# Shaping a nanobody against a head-tail adaptor protein

A greasy leucine sits beside two acidic residues on one strand of the target, a head-tail adaptor protein from the Terrabacteria group. A nanobody covers this strand and reaches toward the neighbouring loops.

Target sequence: MGYFTNLLTQRAVLKTVNGSDSDGRPNIIALDEIDCRIEFKHSLTVNSQGQELTSSGRLYTESVVKVDDILEIKDKEFKVINVNPYYPLADSICAVNEVYFA

Starting nanobody: QVQLVESGGGLVQPGGSLRLSCAASGFTFSRFSMNWYRQVPGQGLEWVTSIGRTGYTSYADSVKGRFTVSRDNPKSTVSLQMNSLKPEDTGVYYCMAIRRRPSDEYHWGQGTQVTVSS

The leucine is target L31, followed by D32 and E33. Numbering runs sequentially along each chain, without an antibody scheme. Every structure and binding outcome here, however plausible, is a computed prediction and not a measurement. Each trial mutates the current lead, the best nanobody so far, and is compared with it.

## CDR2 against the sheet

Problem 1. Binder S50 rests on target L31, Y56 contacts target V13, E33 and E72, and G52 and I98 graze the central strand. What does S50H/G52K/Y56F/I98F do?

Solution. It ranks lower, with no dependable binding mode. Three side chains grow, so crowding is plausible, but no single mutation can be blamed.

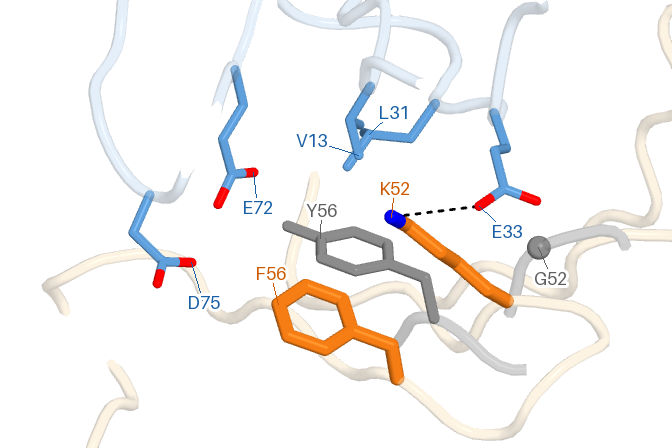
Y56F and G52K near target V13, L31, E33 and E72, with old side chains gray, new ones orange and target residues blue. Only one of the repeated predictions is pictured each time, with dashes for its possible hydrogen bonds; only those that persist from model to model count as bonds in the text.

Problem 2. Binder T54 touches target R11 and hydrogen-bonds to E33, Y56 bonds to target E72, and S103 and D104 lie by target V64. How does T54L/Y56K/S103K/D104N fare?

Solution. The variant ranks lower and cannot be placed reliably. Removing both CDR2 hydroxyls may contribute.

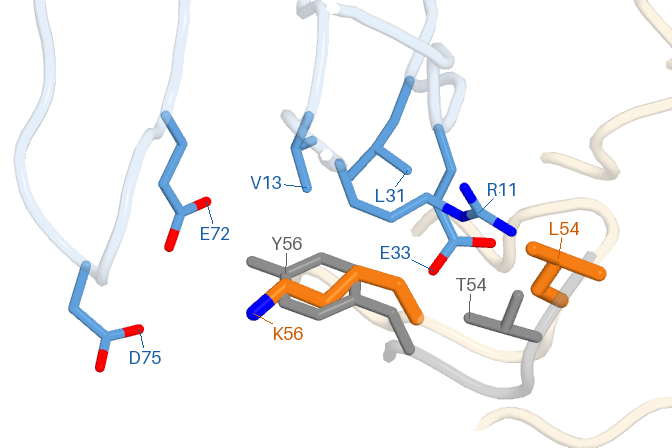
Y56K and T54L near target R11, V13, E33 and E72.

## CDR3 and the central strand

Problem 3. Binder R100 bonds to target T16, V64 and D69. S58 skims target L31, P102 target E62 and V64, and S103 target V64. What follows from S58L/R100K/P102Y/S103G?

Solution. It ranks higher and becomes the current lead. L58 covers target K15 and L31, while K100 lies against target L14, D32 and V64. Y102 pairs its backbone with target E62 and touches C94. The added nonpolar contact probably helps, though the four mutations share the credit.

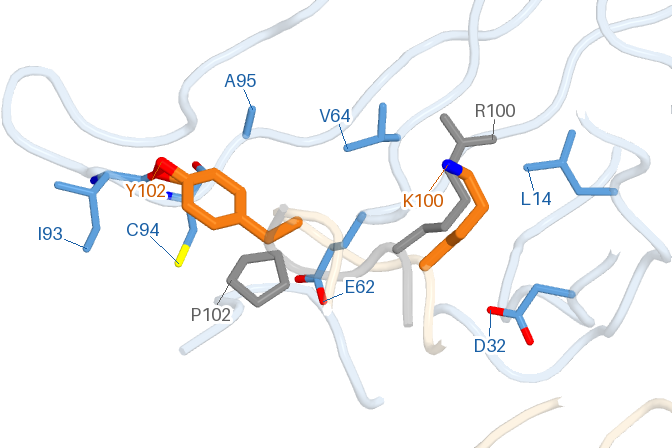
R100K and P102Y near target L14, D32, E62, V64 and C94.

Problem 4. Binder T54 leans on target R11 and bonds to E33 through both backbone and side chain. What happens with T54F?

Solution. It ranks lower. The ring touches the same residues and the backbone bond survives, but the hydroxyl's bond is gone, which may be the cost in this setting.

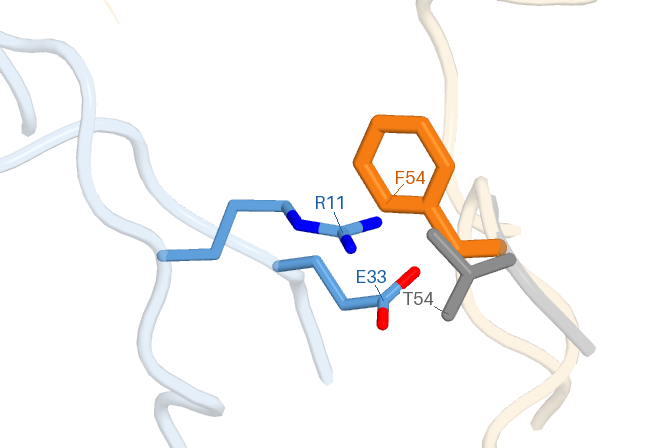
T54F beside target R11 and E33.

Problem 5. Binder N35 bonds to the backbone of target L31, R53 forms a salt bridge with target D35, I98 rests on target D32, and R99 brushes it. Where does N35S/R53Y/I98M/R99P rank?

Solution. Lower, with the nanobody repositioned. The L31 bond and D35 salt bridge vanish, M98 moves onto target I29 and A30, and binder Y37 loses its bond to the backbone of I29. Losing these anchors may let the binder slide.

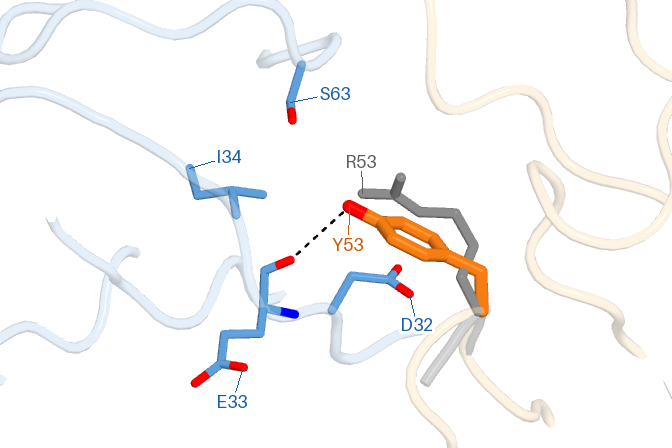
R53Y near target D32, E33 and I34, with the two designs superposed.

Problem 6. Binder I98 sits against target D32. What comes of moving its branch point with I98L?

Solution. The design ranks higher and takes over as the current lead. L98 only skims target A30, L31 and D32, while binder Y102 gains a hydrogen bond to target E62 and a few other contacts lapse. The contacts offer no clear explanation.

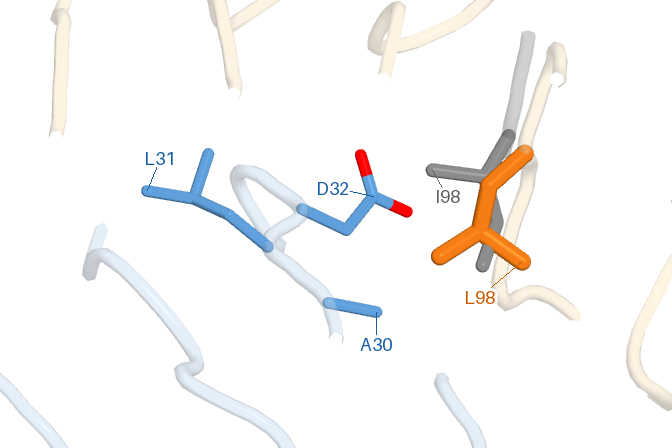
I98L beside target A30, L31 and D32.

Problem 7. Binder S50 and G52 face target L31, Y102 engages target G2, E62 and C94, and G103 grazes target V64. How does S50N/G52L/Y102N/G103L compare?

Solution. It ranks far lower, without a trustworthy complex. Enlarging two glycines could cause crowding or strain, and the tyrosine ring is lost too.

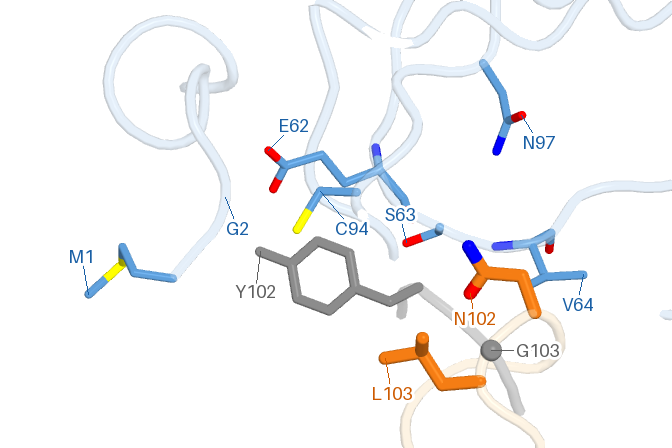
Y102N and G103L, overlaid on the current lead's pose, near target G2, E62, V64 and C94.

## The patch around the target's leucine

Problem 8. Binder L58 lies across target K15 and L31. What is the effect of L58N, similar in size but polar?

Solution. The ranking falls far lower, and no convincing pose remains. An amide is probably a poor partner for leucine and the hydrocarbon stem of lysine.

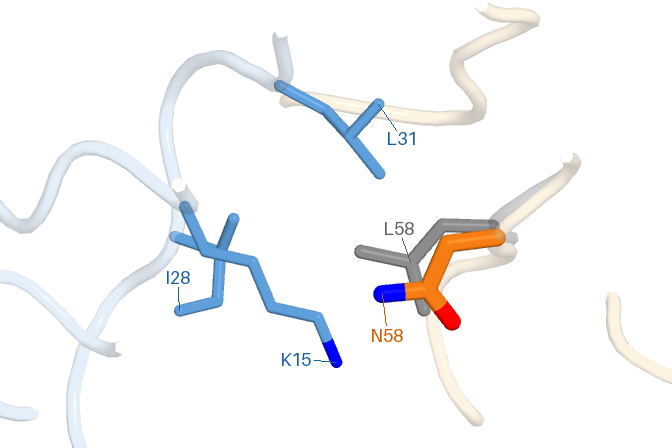
L58N near target K15, I28 and L31.

Problem 9. Binder Y56 covers target V13 and L31 and hydrogen-bonds to E72. What does Y56H change?

Solution. It ranks lower. H56 keeps only target V13, and binder S33 trades its bond to target D32 for one to the L31 backbone. A smaller, more polar ring likely suits this greasy patch less well.

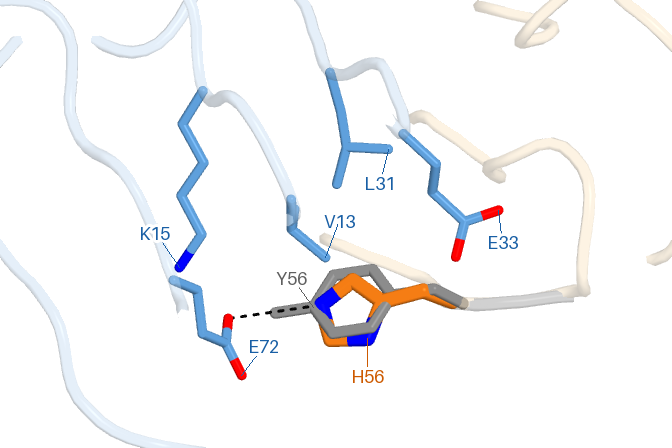
Y56H near target V13, L31 and E72.

Problem 10. Binder R53 bonds to target E33 and pairs with D35, near the like-charged R11. Y56 spans target V13, L31 and E72. What about R53K/Y56H?

Solution. This pair ranks lower. K53 avoids R11 and holds E33 but misses D35, and H56 again touches only V13. Since Y56H ranks lower alone, the lysine's share is unclear.

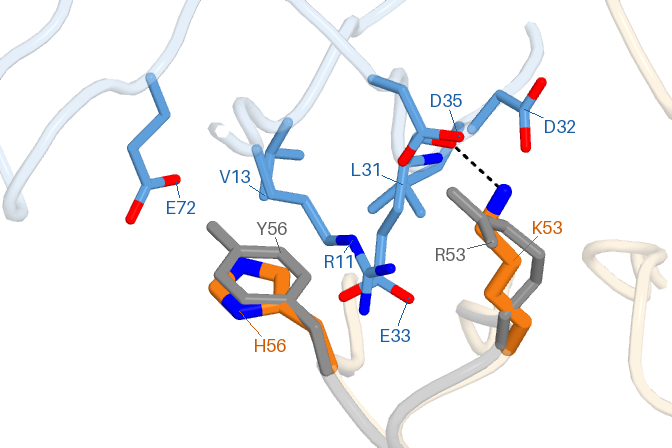
R53K and Y56H near target R11, V13, E33, D35 and E72.

## CDR1 along the strand

Problem 11. Binder S33 hydrogen-bonds to target D32, and N35 to the backbone of target L31. How does S33G/N35T turn out?

Solution. It ranks far lower, its placement uncertain. Glycine has no hydroxyl and threonine is shorter than asparagine, so both bonds may be lost.

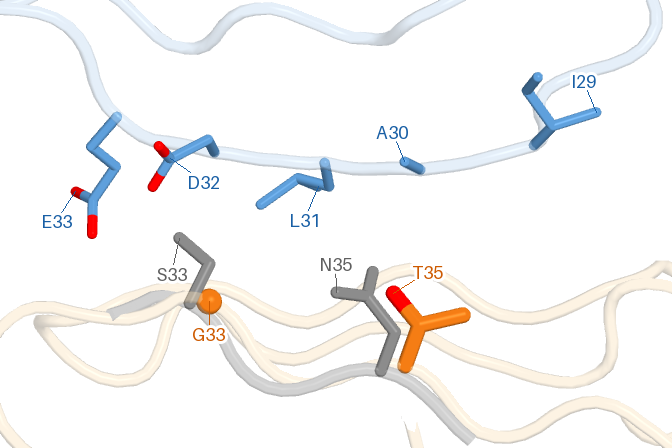
S33G and N35T near target A30, L31 and D32.

Problem 12. Binder S33 also nestles against target D32. What does S33F do there?

Solution. With no reliable pose, it ranks far lower. A bulky ring lacking a hydrogen-bond donor probably fits badly so close to the strand.

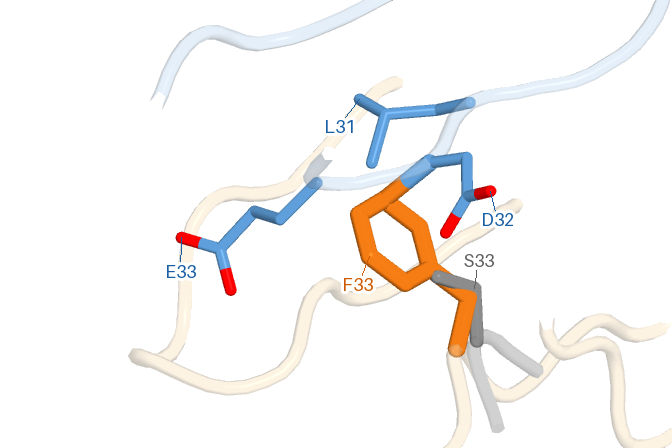
S33F beside target L31, D32 and E33.

Problem 13. Glutamine can donate hydrogen bonds, as binder S33 does to target D32. Where does S33Q land?

Solution. Far lower, again without a credible complex. Polarity alone is insufficient, which suggests the position also needs a short side chain.

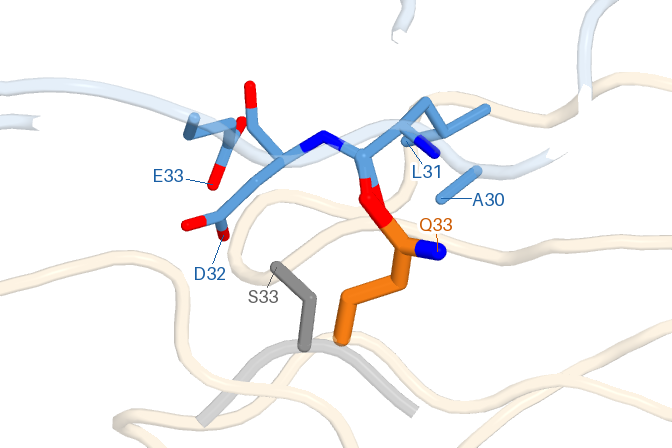
S33Q beside target A30, L31, D32 and E33.

## CDR2 and CDR3 across the site

Problem 14. Binder Y56 contacts target V13, L31 and E72, while Y102 contacts target G2, E62 and C94. What results from Y56K/Y102T?

Solution. The design ranks lower. K56 forms a salt bridge with E72 but leaves L31. T102 bonds to the backbones of target E62 and A95 but gives up G2 and C94, and binder N35 loses its L31 bond. The new polar contacts apparently do not repay these losses.

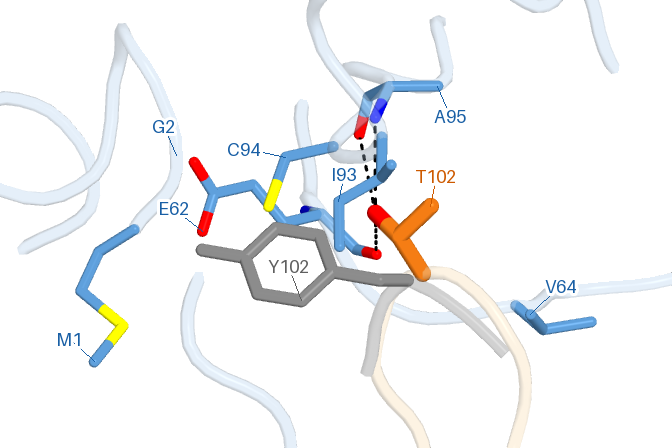
Y102T near target G2, E62, C94 and A95.

Problem 15. Binder G52 makes only glancing contact with target L31 and E33. How does G52Y fare?

Solution. It ranks far lower and finds no dependable pose. Every variant replacing this glycine loses its pose, so its light contact likely reflects a space too tight for a large side chain.

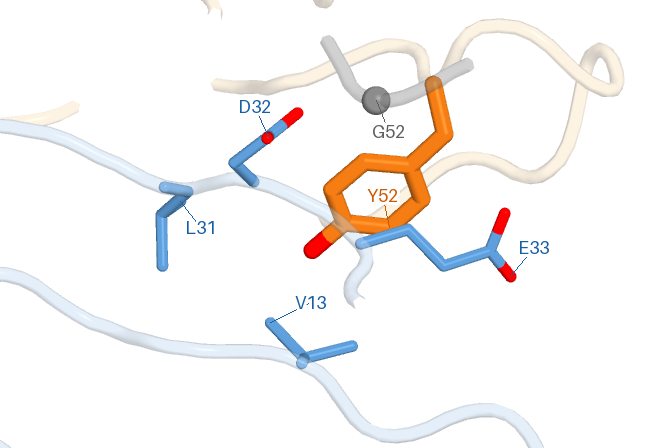
G52Y near target V13, L31, D32 and E33.

Problem 16. Binder T54 contacts target R11 and E33. R101 bonds to target T5 and forms a salt bridge with E62. What is the outcome of T54F/R101K?

Solution. It ranks higher, and both mutations enter the current lead. K101 leaves T5 and bridges target D35 and E62. F54 retains R11 and E33, and binder G55 and Y56 gain contacts with E33. Since T54F ranks lower alone in trial 4, the lysine is the likelier source, though the lead now also carries L98.

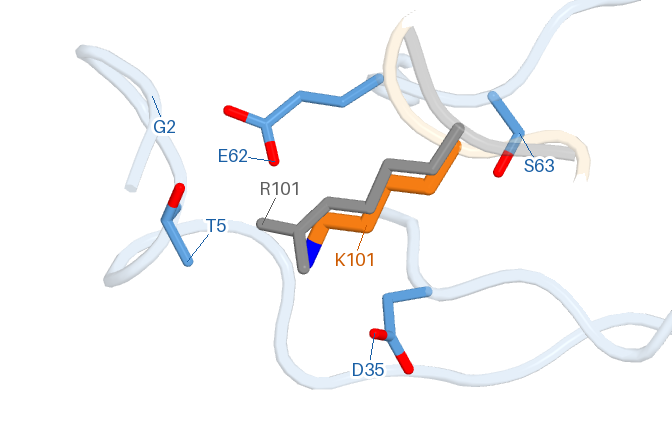
R101K near target T5, D35 and E62.

Problem 17. Binder K100 lies against target L14, D32 and V64, pairing backbones with V64. T57, E105 and Y106 make no lasting target contact. What does T57R/K100L/E105R/Y106R bring?

Solution. A higher rank, so all four join the current lead. L100 leaves L14, keeps D32 and V64, and adds a backbone bond to D32, while binder K101 loses target E62. Leucine may suit the valine, and the arginines, though out of contact, may complement the acidic target from a distance. Neither idea is tested alone.

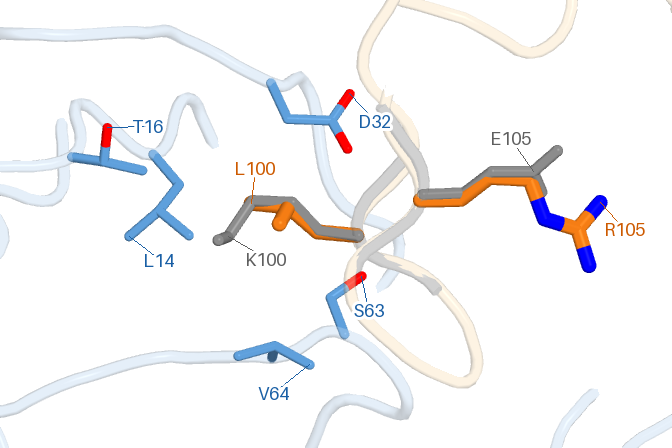
K100L and E105R with target L14, D32, S63 and V64.

Problem 18. Binder N35 holds the backbone of target L31, R53 pairs with target D35, Y56 reaches from target L31 to K15 and E72, and L98 skims the strand. How does N35W/R53K/Y56N/L98I compare?

Solution. It ranks far lower, with no well-supported pose. Tryptophan may crowd the strand and asparagine may suit the greasy patch poorly, but the causes cannot be separated.

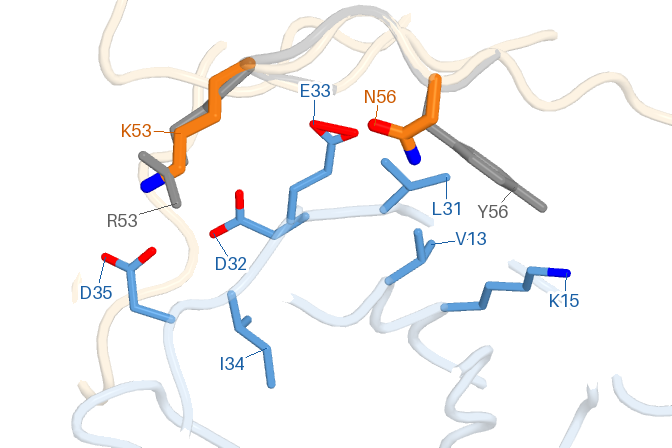
Y56N and R53K, overlaid on the current lead's pose, near target V13, K15, L31, E33 and D35.

Problem 19. Binder G55 grazes target E33. Y56 covers target V13, L31 and E33 and bonds to K15 and E72. What does G55E/Y56V do?

Solution. It ranks about level, and the current lead stays. E55 hardly contacts the target, while V56 keeps only V13 and E33. Nonpolar character may matter more here than tyrosine's hydrogen bonds, although G55E could be masking a loss.

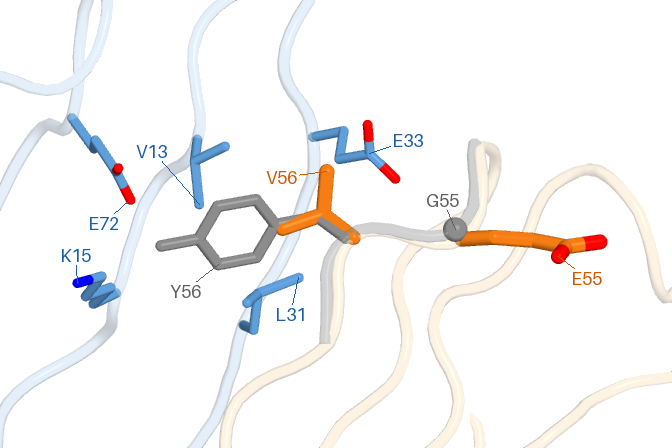
Y56V and G55E near target V13, K15, L31, E33 and E72.

## The whole interface

The best design comes from trial 17 and ranks far higher than the start, with a confidently predicted interface. It carries T54F/T57R/S58L/I98L/R100L/R101K/P102Y/S103G/E105R/Y106R.

Final nanobody: QVQLVESGGGLVQPGGSLRLSCAASGFTFSRFSMNWYRQVPGQGLEWVTSIGRFGYRLYADSVKGRFTVSRDNPKSTVSLQMNSLKPEDTGVYYCMALRLKYGDRRHWGQGTQVTVSS

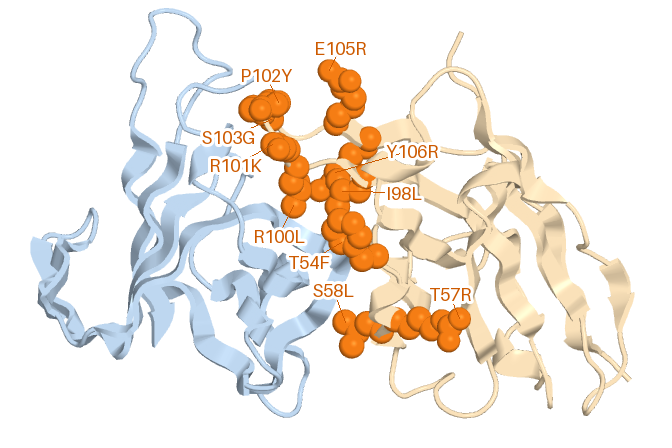
The final complex, with the target pale blue, the binder pale orange and side chains that differ from the start as orange spheres.

## What this target wants

The predictions favor a close fit along the target strand from I29 to E33. Binder S33, N35, Y37 and R53 hydrogen-bond to its backbone, with a short polar side chain preferred at 33 and glycine at 52.

Around target V13, K15 and L31, they favor nonpolar cover from leucine at binder position 58 and tyrosine at 56, where valine is tolerated alongside G55E. Binder R53 and K101 supply positive charge to target D35. In CDR3, L100 and Y102 pair backbones with target V64 and E62, and leucine outranks isoleucine at 98. The value of F54 appears to depend on its partners.

The predictions argue against bulk at binder positions 33 and 52, asparagine at 58 and histidine at 56. Replacing binder N35 or R53 also looks risky, though those mutations are only tested in combination.